# Tuning an antibody Fv against a DUF2835 family protein

An arginine projects from a short helix on this target, a DUF2835 family protein from Shewanellaceae. A second arginine sits one turn away, and a neighboring helix offers tyrosine and leucine side chains.

Target: MEFTFSISVSAKQYLAFYQGAATHVDVIDDTGRHLQINARYFRSFVTVSGIQGRFKLTLDSNGSFIELNRL

Starting Fv: VH: EVQLQQSGTVLARPGASVKMSCEASGYVSSDDEMHWVKQRPGQGLEWIGAIELENGLTSYIQKFKGKAKLTAVTSTTSVYMELSSLTNEDSAVYYCTLESMSTGNYYWGQGTLVTVSA VL: EIVLTQSPVTLSVTPGDSVSLSCRASRDIVYFLHWFQQTSHESPRLLIKYATTRASGIPSRFSGSGSGTDFTLSINSVETEDFGMYFCQQSKTDVYTFGGGTKLEIK

Folding the sequences together gives this model.
């Protein structure tokens, strides 16, 4: 299964996951589907500007994570 | 409070394999990760790899790809590391450490001593 | 893989001195830098997480600063229990690395 979406999360907002707030980033994909993505999968994309851009999430048939790629 | 218990000392011959365990007690979230760290006598810390507890997804530093294999039992909080093709360079203390993904805290096991000798 | 370079390798001080330990990353790791202490024959313990946040139970004389590629651990008024090894670790990607360590020893 593939999902495409835009995201904009500040570096401060991303750090909040490690301060006990929540472990998942909530997004709405391009077709309107609601996704909760474990914040750990965005970590390699974080910069001083946080997480900005368009992404493709790939899950297996059971809904388990396969990969997250920047478009 | 999370506590990690590691398996006992291993004496092994060159060329053999060893499988060691790490068992967590206390509250552990499925989002947490178990990491493994090598320390030779008088040396620093060397990261080997990690395993996600929920899904068994692993990562390894290049040096340990094909050398170390991490597995987890989903019905328990036990993680295993297998080291293959042992040499004297593998003689070290091996730590497991649980990273809480929600707090960023680390909980360390007591270490497993592996000694490889002819 | 991201290389962390710690300096100095060894730091000799008298209790009561204030010191700074350096960790430099080979690429931008934002704030994904952690500091660990290891005293003789014990498992490491976390001192500072995410560059600046003290771990629970860590005395206020320990502080962390920096971001990007240059990070500092400061110890104000070194106590006798502080002597030992200090390691930085980065968690920017799914492949973590440690620095080579700084030995804090009594002069």
């Amino acid at each position: 299964m593939e999902f495409t979406f835009s995201i904009s999360v500040s570096a401060k907002q991303y750090l909040a996951f490690y301060q006990g707030a929540a472990t998942h980033v909530d997004v709405i994909d391009d077709t309107g589907r609601h996704l909760q993505i474990n914040a750990r999968y965005f970590r390699s994309f974080v910069t001083v500007s946080g997480i900005q851009g368009r992404f493709k999430l790939t899950l297996d048939s059971n809904g388990s994570f396969i990969e997250l790629n920047r478009l | 409070e999370v506590q990690l218990q590691q398996s006992g000392t291993v004496l092994a011959r060159p060329g053999a394999s060893v499988k060691m365990s790490c068992e967590a007690s206390g509250y552990v979230s499925s989002d947490d990760e178990m990491h493994w760290v090598k320390q030779r006598p008088g040396q620093g810390l060397e990261w080997i790899g990690a395993i996600e507890l929920e899904n068994g997804l692993t990562s390894y530093i290049q040096k340990f790809k094909g050398k170390a294999k991490l597995t987890a039992v989903t019905s328990t909080t036990s993680v295993y590391m297998e080291l293959s093709s042992l040499t004297n360079e593998d003689s070290a203390v091996y730590y497991c450490t649980l990273e809480s993904m929600s707090t960023g805290n680390y909980y360390w096991g007591q270490g497993t001593l592996v000694t490889v000798s002819a | 893989e991201i290389v962390l370079t710690q300096s100095p390798v060894t730091l000799s001080v008298t209790p009561g001195d204030s010191v700074s330990l350096s960790c430099r990353a080979s690429r931008d790791i934002v704030y994904f830098l952690h500091w660990f202490q290891q005293t003789s024959h014990e498992s490491p313990r976390l001192l500072i997480k995410y560059a600046t946040t003290r771990a629970s139970g860590i005395p206020s004389r320990f502080s962390g600063s920096g971001s990007g590629t240059d990070f500092t651990l400061s110890i104000n008024s070194v106590e006798t229990e502080d002597f030992g090894m200090y390691f930085c670790q980065q968690s920017k990607t799914d492949v973590y690395t440690f620095g080579g360590g700084t030995k804090l020893e009594i002069k």

Every structure and binding change here is computed by a prediction model, not measured. Numbering is sequential along each chain, and residues without a VH or VL label belong to the target.

## VL Y96P

VL Y96, in CDR-L3, lies against R43, that projecting arginine, and hydrogen bonds to it. With proline, the variant comes out behind the starting design in the prediction. Proline keeps no stable contact, and VH loses some of its hold on Y41. Removing the ring or constraining the backbone could be responsible.

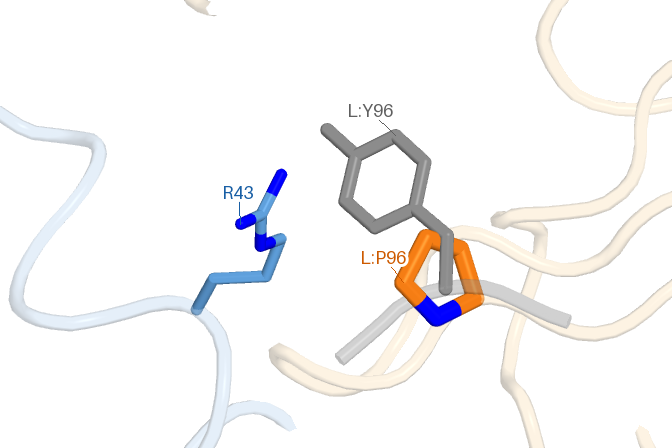
VL Y96P beside R43, with the old side chain gray, the new one orange and target residues blue. The close-ups each come from a single predicted structure, whose polar contacts are dashed; only those that persist from model to model count as bonds in the text.

## VH S102Y

VH S102, in CDR-H3, makes a backbone-to-backbone hydrogen bond with G20. Tyrosine leaves the prediction level. It only grazes G20 and T23, and the lost bond appears dispensable.

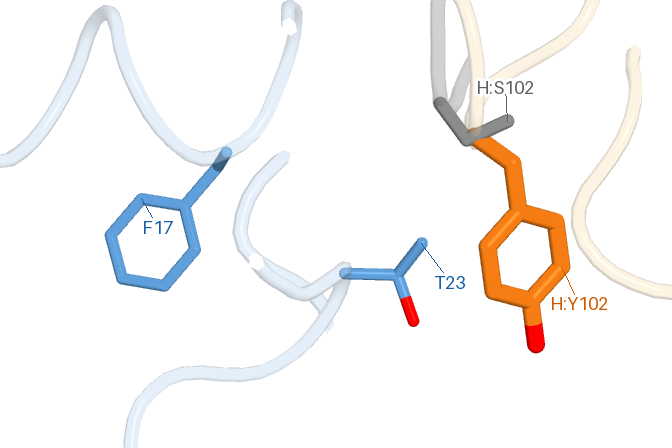
VH S102Y with F17 and T23.

## VL S91P

In CDR-L3, VL S91 bonds to R43 through its backbone. Proline ties with the running best in the prediction. That bond survives, suggesting it does not need serine, though VH D31 loses its bond to T23.

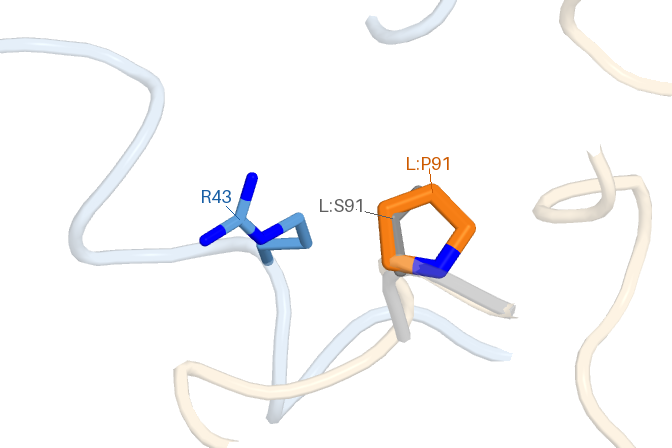
VL S91P next to R43.

## VH S102P

Proline now replaces VH S102, the partner of G20. The predicted result is again a draw. Proline rests against T23 and VL gains contacts with V46 and Y18, but hydrogen bonds to G20, T23 and R43 disappear. Position 102 seems tolerant.

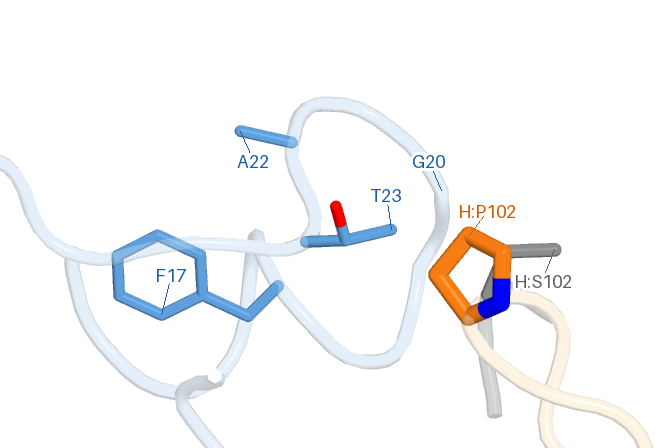
VH S102P among F17, G20, A22 and T23.

## VL T93D

VL T93, in CDR-L3, just brushes R43 and S44. Aspartate makes no real difference to the prediction. It bonds to R43 through its backbone, and the new charge finds no salt bridge.

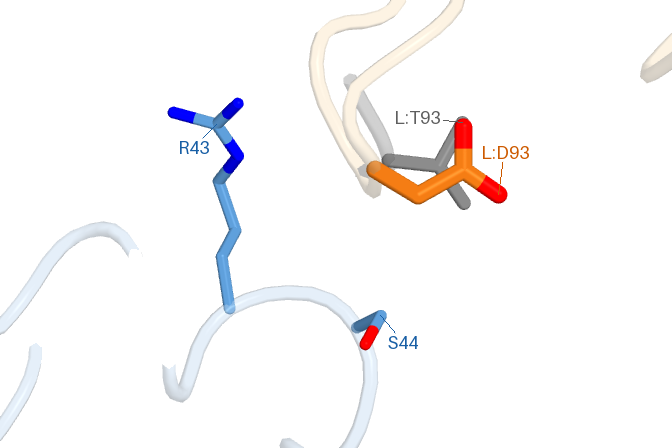
VL T93D near R43 and S44.

## VL F32T + Y50N + K92D

VL F32 (CDR-L1) nestles against Y14, R43 and V46, and VL Y50 (CDR-L2) covers L15 and Y18. VL K92 (CDR-L3) hydrogen bonds to the backbone of R43, S44 and V46. Changing all three comes out far behind in the prediction.

The model cannot place this Fv reliably. Two rings are gone, and an acid replaces a lysine suited to backbone carbonyls, but this variant cannot apportion the blame.

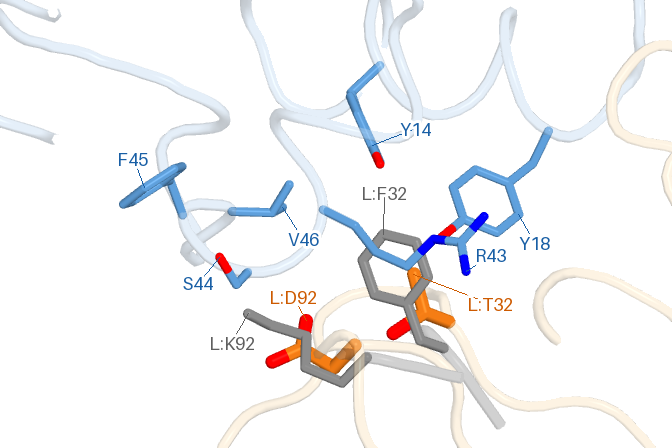
VL K92D and F32T with Y14, Y18 and R43 through V46.

## VL V30S

VL V30, in CDR-L1, leans on T47. Serine falls behind in the prediction, and the binding pose becomes uncertain. Valine's nonpolar surface may help seat this loop.

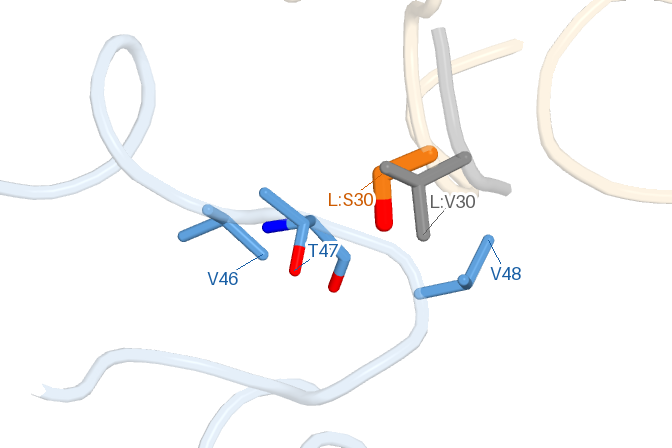
VL V30S beside V46, T47 and V48.

## VL D28G

Earlier in CDR-L1, VL D28 skims V48. The prediction holds steady with glycine. The position loses its faint contact while VL V30 picks up V46, so the aspartate probably contributes little.

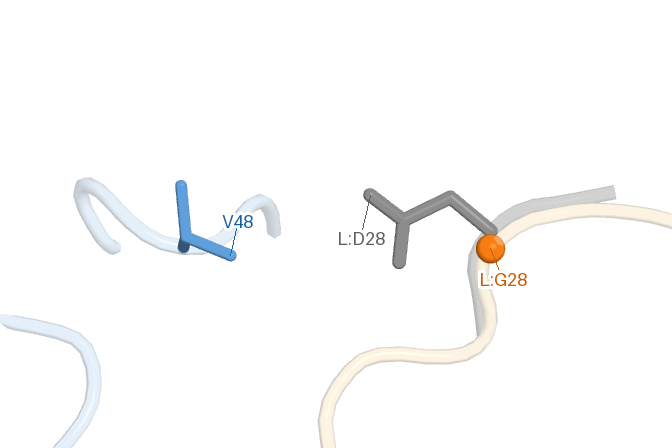
VL D28G near V48.

## VL Y96F

This change removes only the hydroxyl from VL Y96, which stacks against R43 and bonds to it. The variant comes out even in the prediction. Phenylalanine still lies against R43. Taken with the proline result, this suggests that the ring or a normal backbone matters more than the hydroxyl.

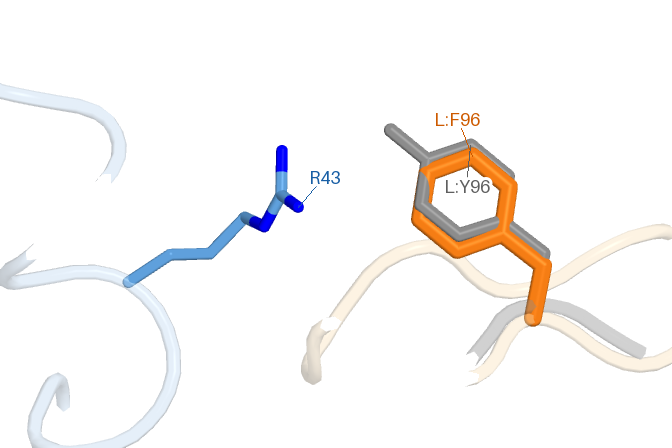
VL Y96F next to R43.

## VL S91F

VL S91 holds R43 only by a backbone hydrogen bond. With phenylalanine, the variant comes out ahead in the prediction and becomes the running best.

The bond stays, and the new ring settles against R43, taking over that contact from VL Y96. Aromatic faces suit arginine's flat, charged group, which may explain why phenylalanine helps where proline does not. The gain comes despite lost bonds to Y41 and G20.

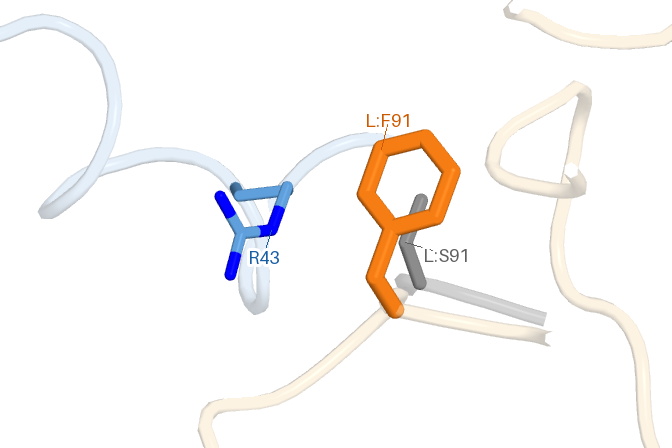
VL S91F next to R43.

## VH L57F

In the running best, VH L57 of CDR-H2 only just reaches F65. Phenylalanine comes out behind in the prediction. It grazes I66 instead of pairing with F65, though such faint contacts hardly explain the drop.

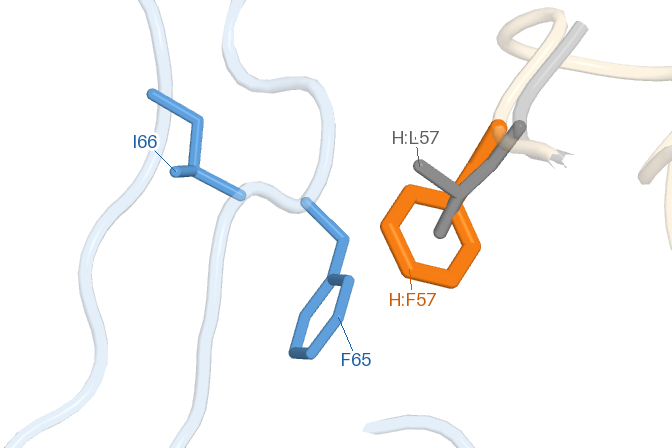
VH L57F near F65 and I66.

## VL F32T

This time VL F32, wedged among Y14, R43 and V46, changes alone. The prediction puts the variant far behind.

Threonine makes no lasting contact, and VL F91 loses its side-chain contact with R43. New contacts with Y41, V46 and Y18 do not compensate. The ring probably fills a space threonine cannot, and its loss could be enough to explain the earlier triple variant.

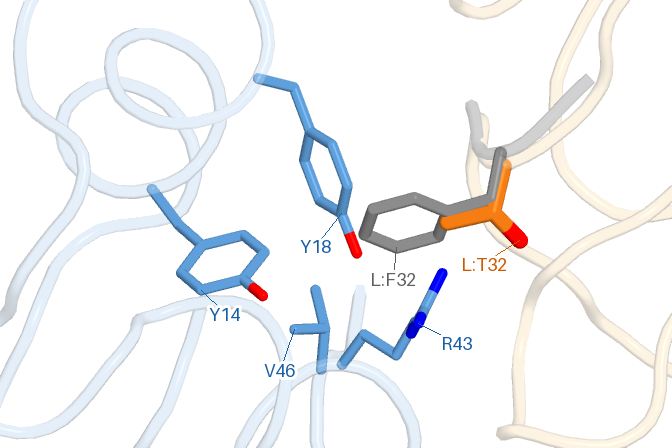
VL F32T among Y14, Y18, R43 and V46.

## VH E33K

VH E33, in CDR-H1, lies along R40 and forms a salt bridge with it. Reversing the charge lands far behind in the prediction. The bridge is gone, lysine sits close to the positive R43, and VH E52 fits less closely against R40. Repulsion on top of lost attraction is the likely cause.

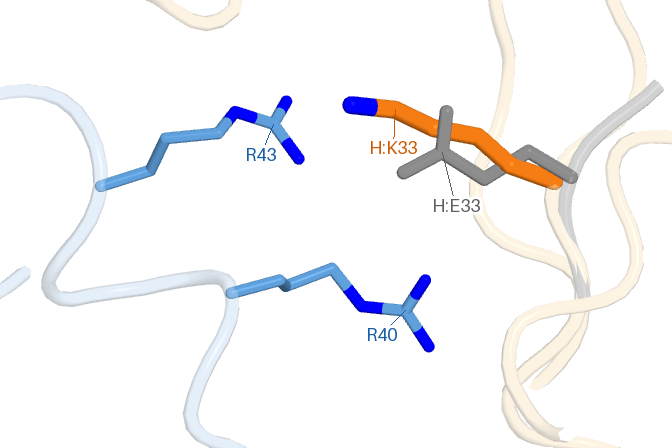
VH E33K with R40 and R43.

## VL Y31M + F32W + K92L

VL Y31, in CDR-L1, rests on L15 and bonds to the backbone of A11 and L15. VL F32 contacts Y14, R43 and V46, while VL K92 bonds to the backbone of R43, S44 and V46. Together these changes come out far behind in the prediction.

No dependable pose emerges. Methionine and leucine side chains cannot donate those hydrogen bonds, and tryptophan may be too large, but the effects cannot be separated.

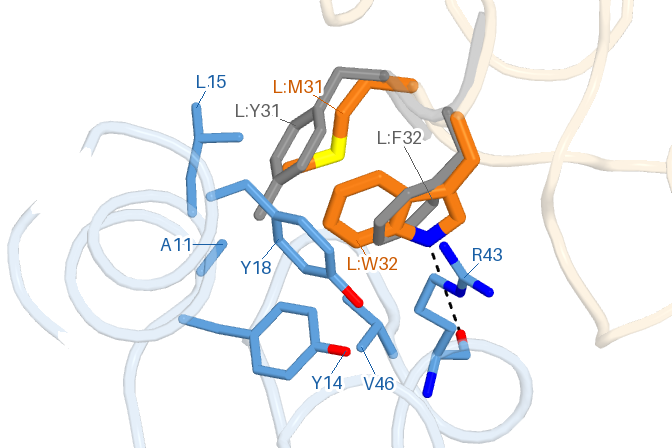
VL F32W and Y31M with A11, Y14, L15, Y18, R43 and V46.

## VL Y50V

VL Y50 lies across L15 and Y18. Valine comes out far ahead in the prediction and joins VL F91 in the running best.

It keeps both contacts, while VL F91 now reaches Y18 and VH N55 regains its bond to Y41. The smaller side chain plausibly lets Y18 settle closer to the Fv.

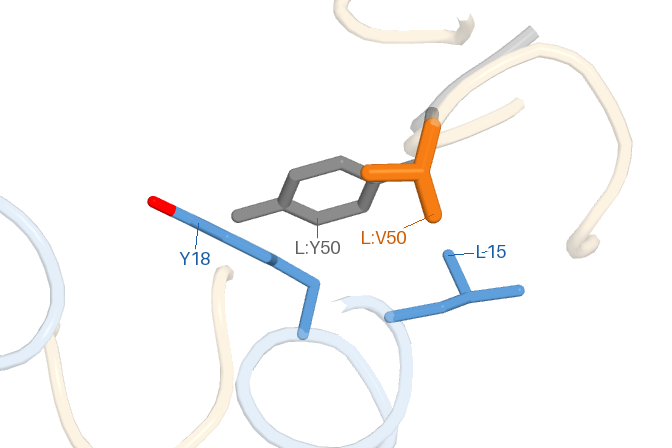
VL Y50V against L15 and Y18.

## VH T103E + Y106F + VL T52S

VH T103 and VH Y106 sit in CDR-H3 and VL T52 in CDR-L2, none in regular contact with the target. The combination comes out ahead in the prediction, and all three changes enter the running best.

The new residues also stay off the target, but VH M101 gains contact with Y18 and VL T53 bonds to Q19. A shift in the loops is plausible, though no single change can be credited.

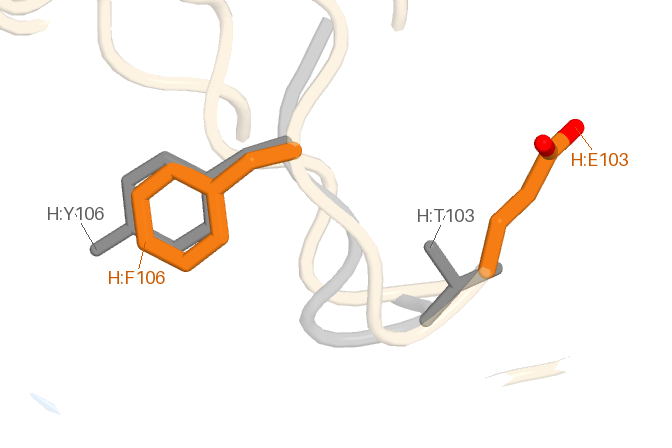
VH T103E and Y106F, with no target residue close enough to draw.

## VH D31E + D32G + VL V50T

In CDR-H1, VH D31 bonds to T23 and, through its backbone, to R40, which VH D32 grazes. VL V50 touches L15 and Y18. This variant comes out level in the prediction, so the running best stands.

VH E31 bonds to T23 and H24, VH G32 still grazes R40, and VL T50 keeps valine's contacts. VH M101 gains F17 and A39, and VL Y96 bonds to R43, but VH E33 loses its salt bridge to R40. Gains and losses may cancel.

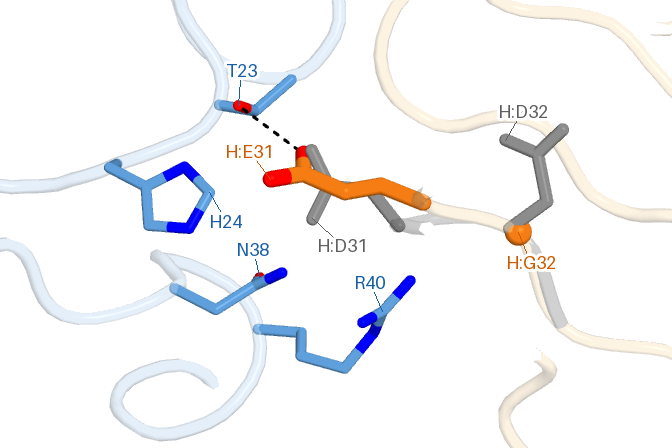
VH D31E and D32G with T23, H24, N38 and R40.

## What the target wants

The best design overall carries VL S91F + Y50V + T52S and VH T103E + Y106F. It comes out far ahead of the start in the prediction, with a confidently modelled interface.

Final Fv: VH: EVQLQQSGTVLARPGASVKMSCEASGYVSSDDEMHWVKQRPGQGLEWIGAIELENGLTSYIQKFKGKAKLTAVTSTTSVYMELSSLTNEDSAVYYCTLESMSEGNFYWGQGTLVTVSA VL: EIVLTQSPVTLSVTPGDSVSLSCRASRDIVYFLHWFQQTSHESPRLLIKVASTRASGIPSRFSGSGSGTDFTLSINSVETEDFGMYFCQQFKTDVYTFGGGTKLEIK

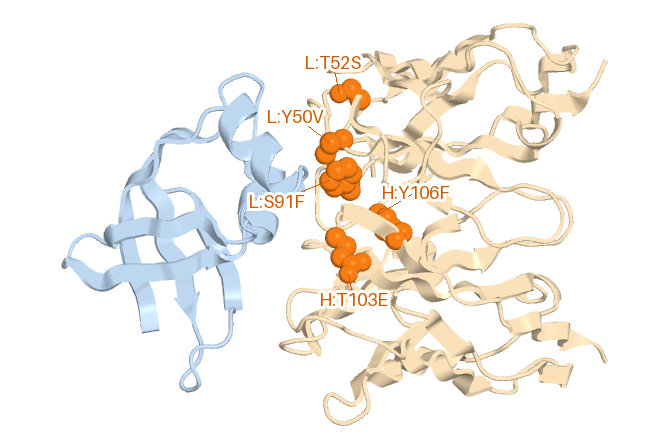
The final complex, with the target pale blue, the Fv pale orange and side chains that differ from the start as orange spheres.

The predictions favor aromatic rings around R43, with phenylalanine at VL 32 and VL 91. Against L15 and Y18, they prefer a compact valine at VL 50 to tyrosine. VL V30 supplies a nonpolar contact with T47. VL Y31 and VL K92 bond to the target backbone and seem worth keeping, although neither is changed alone.

On the VH side, the modelled interface meets R40 with the acids VH E33 and VH E52, while VH N55 bonds to Y41. Avoid a positive charge at VH 33, small polar residues at VL 30 or VL 32, proline at VL 96 and phenylalanine at VH 57. The changes tried at VH 102, VL 28 and VL 93 leave predicted binding about the same.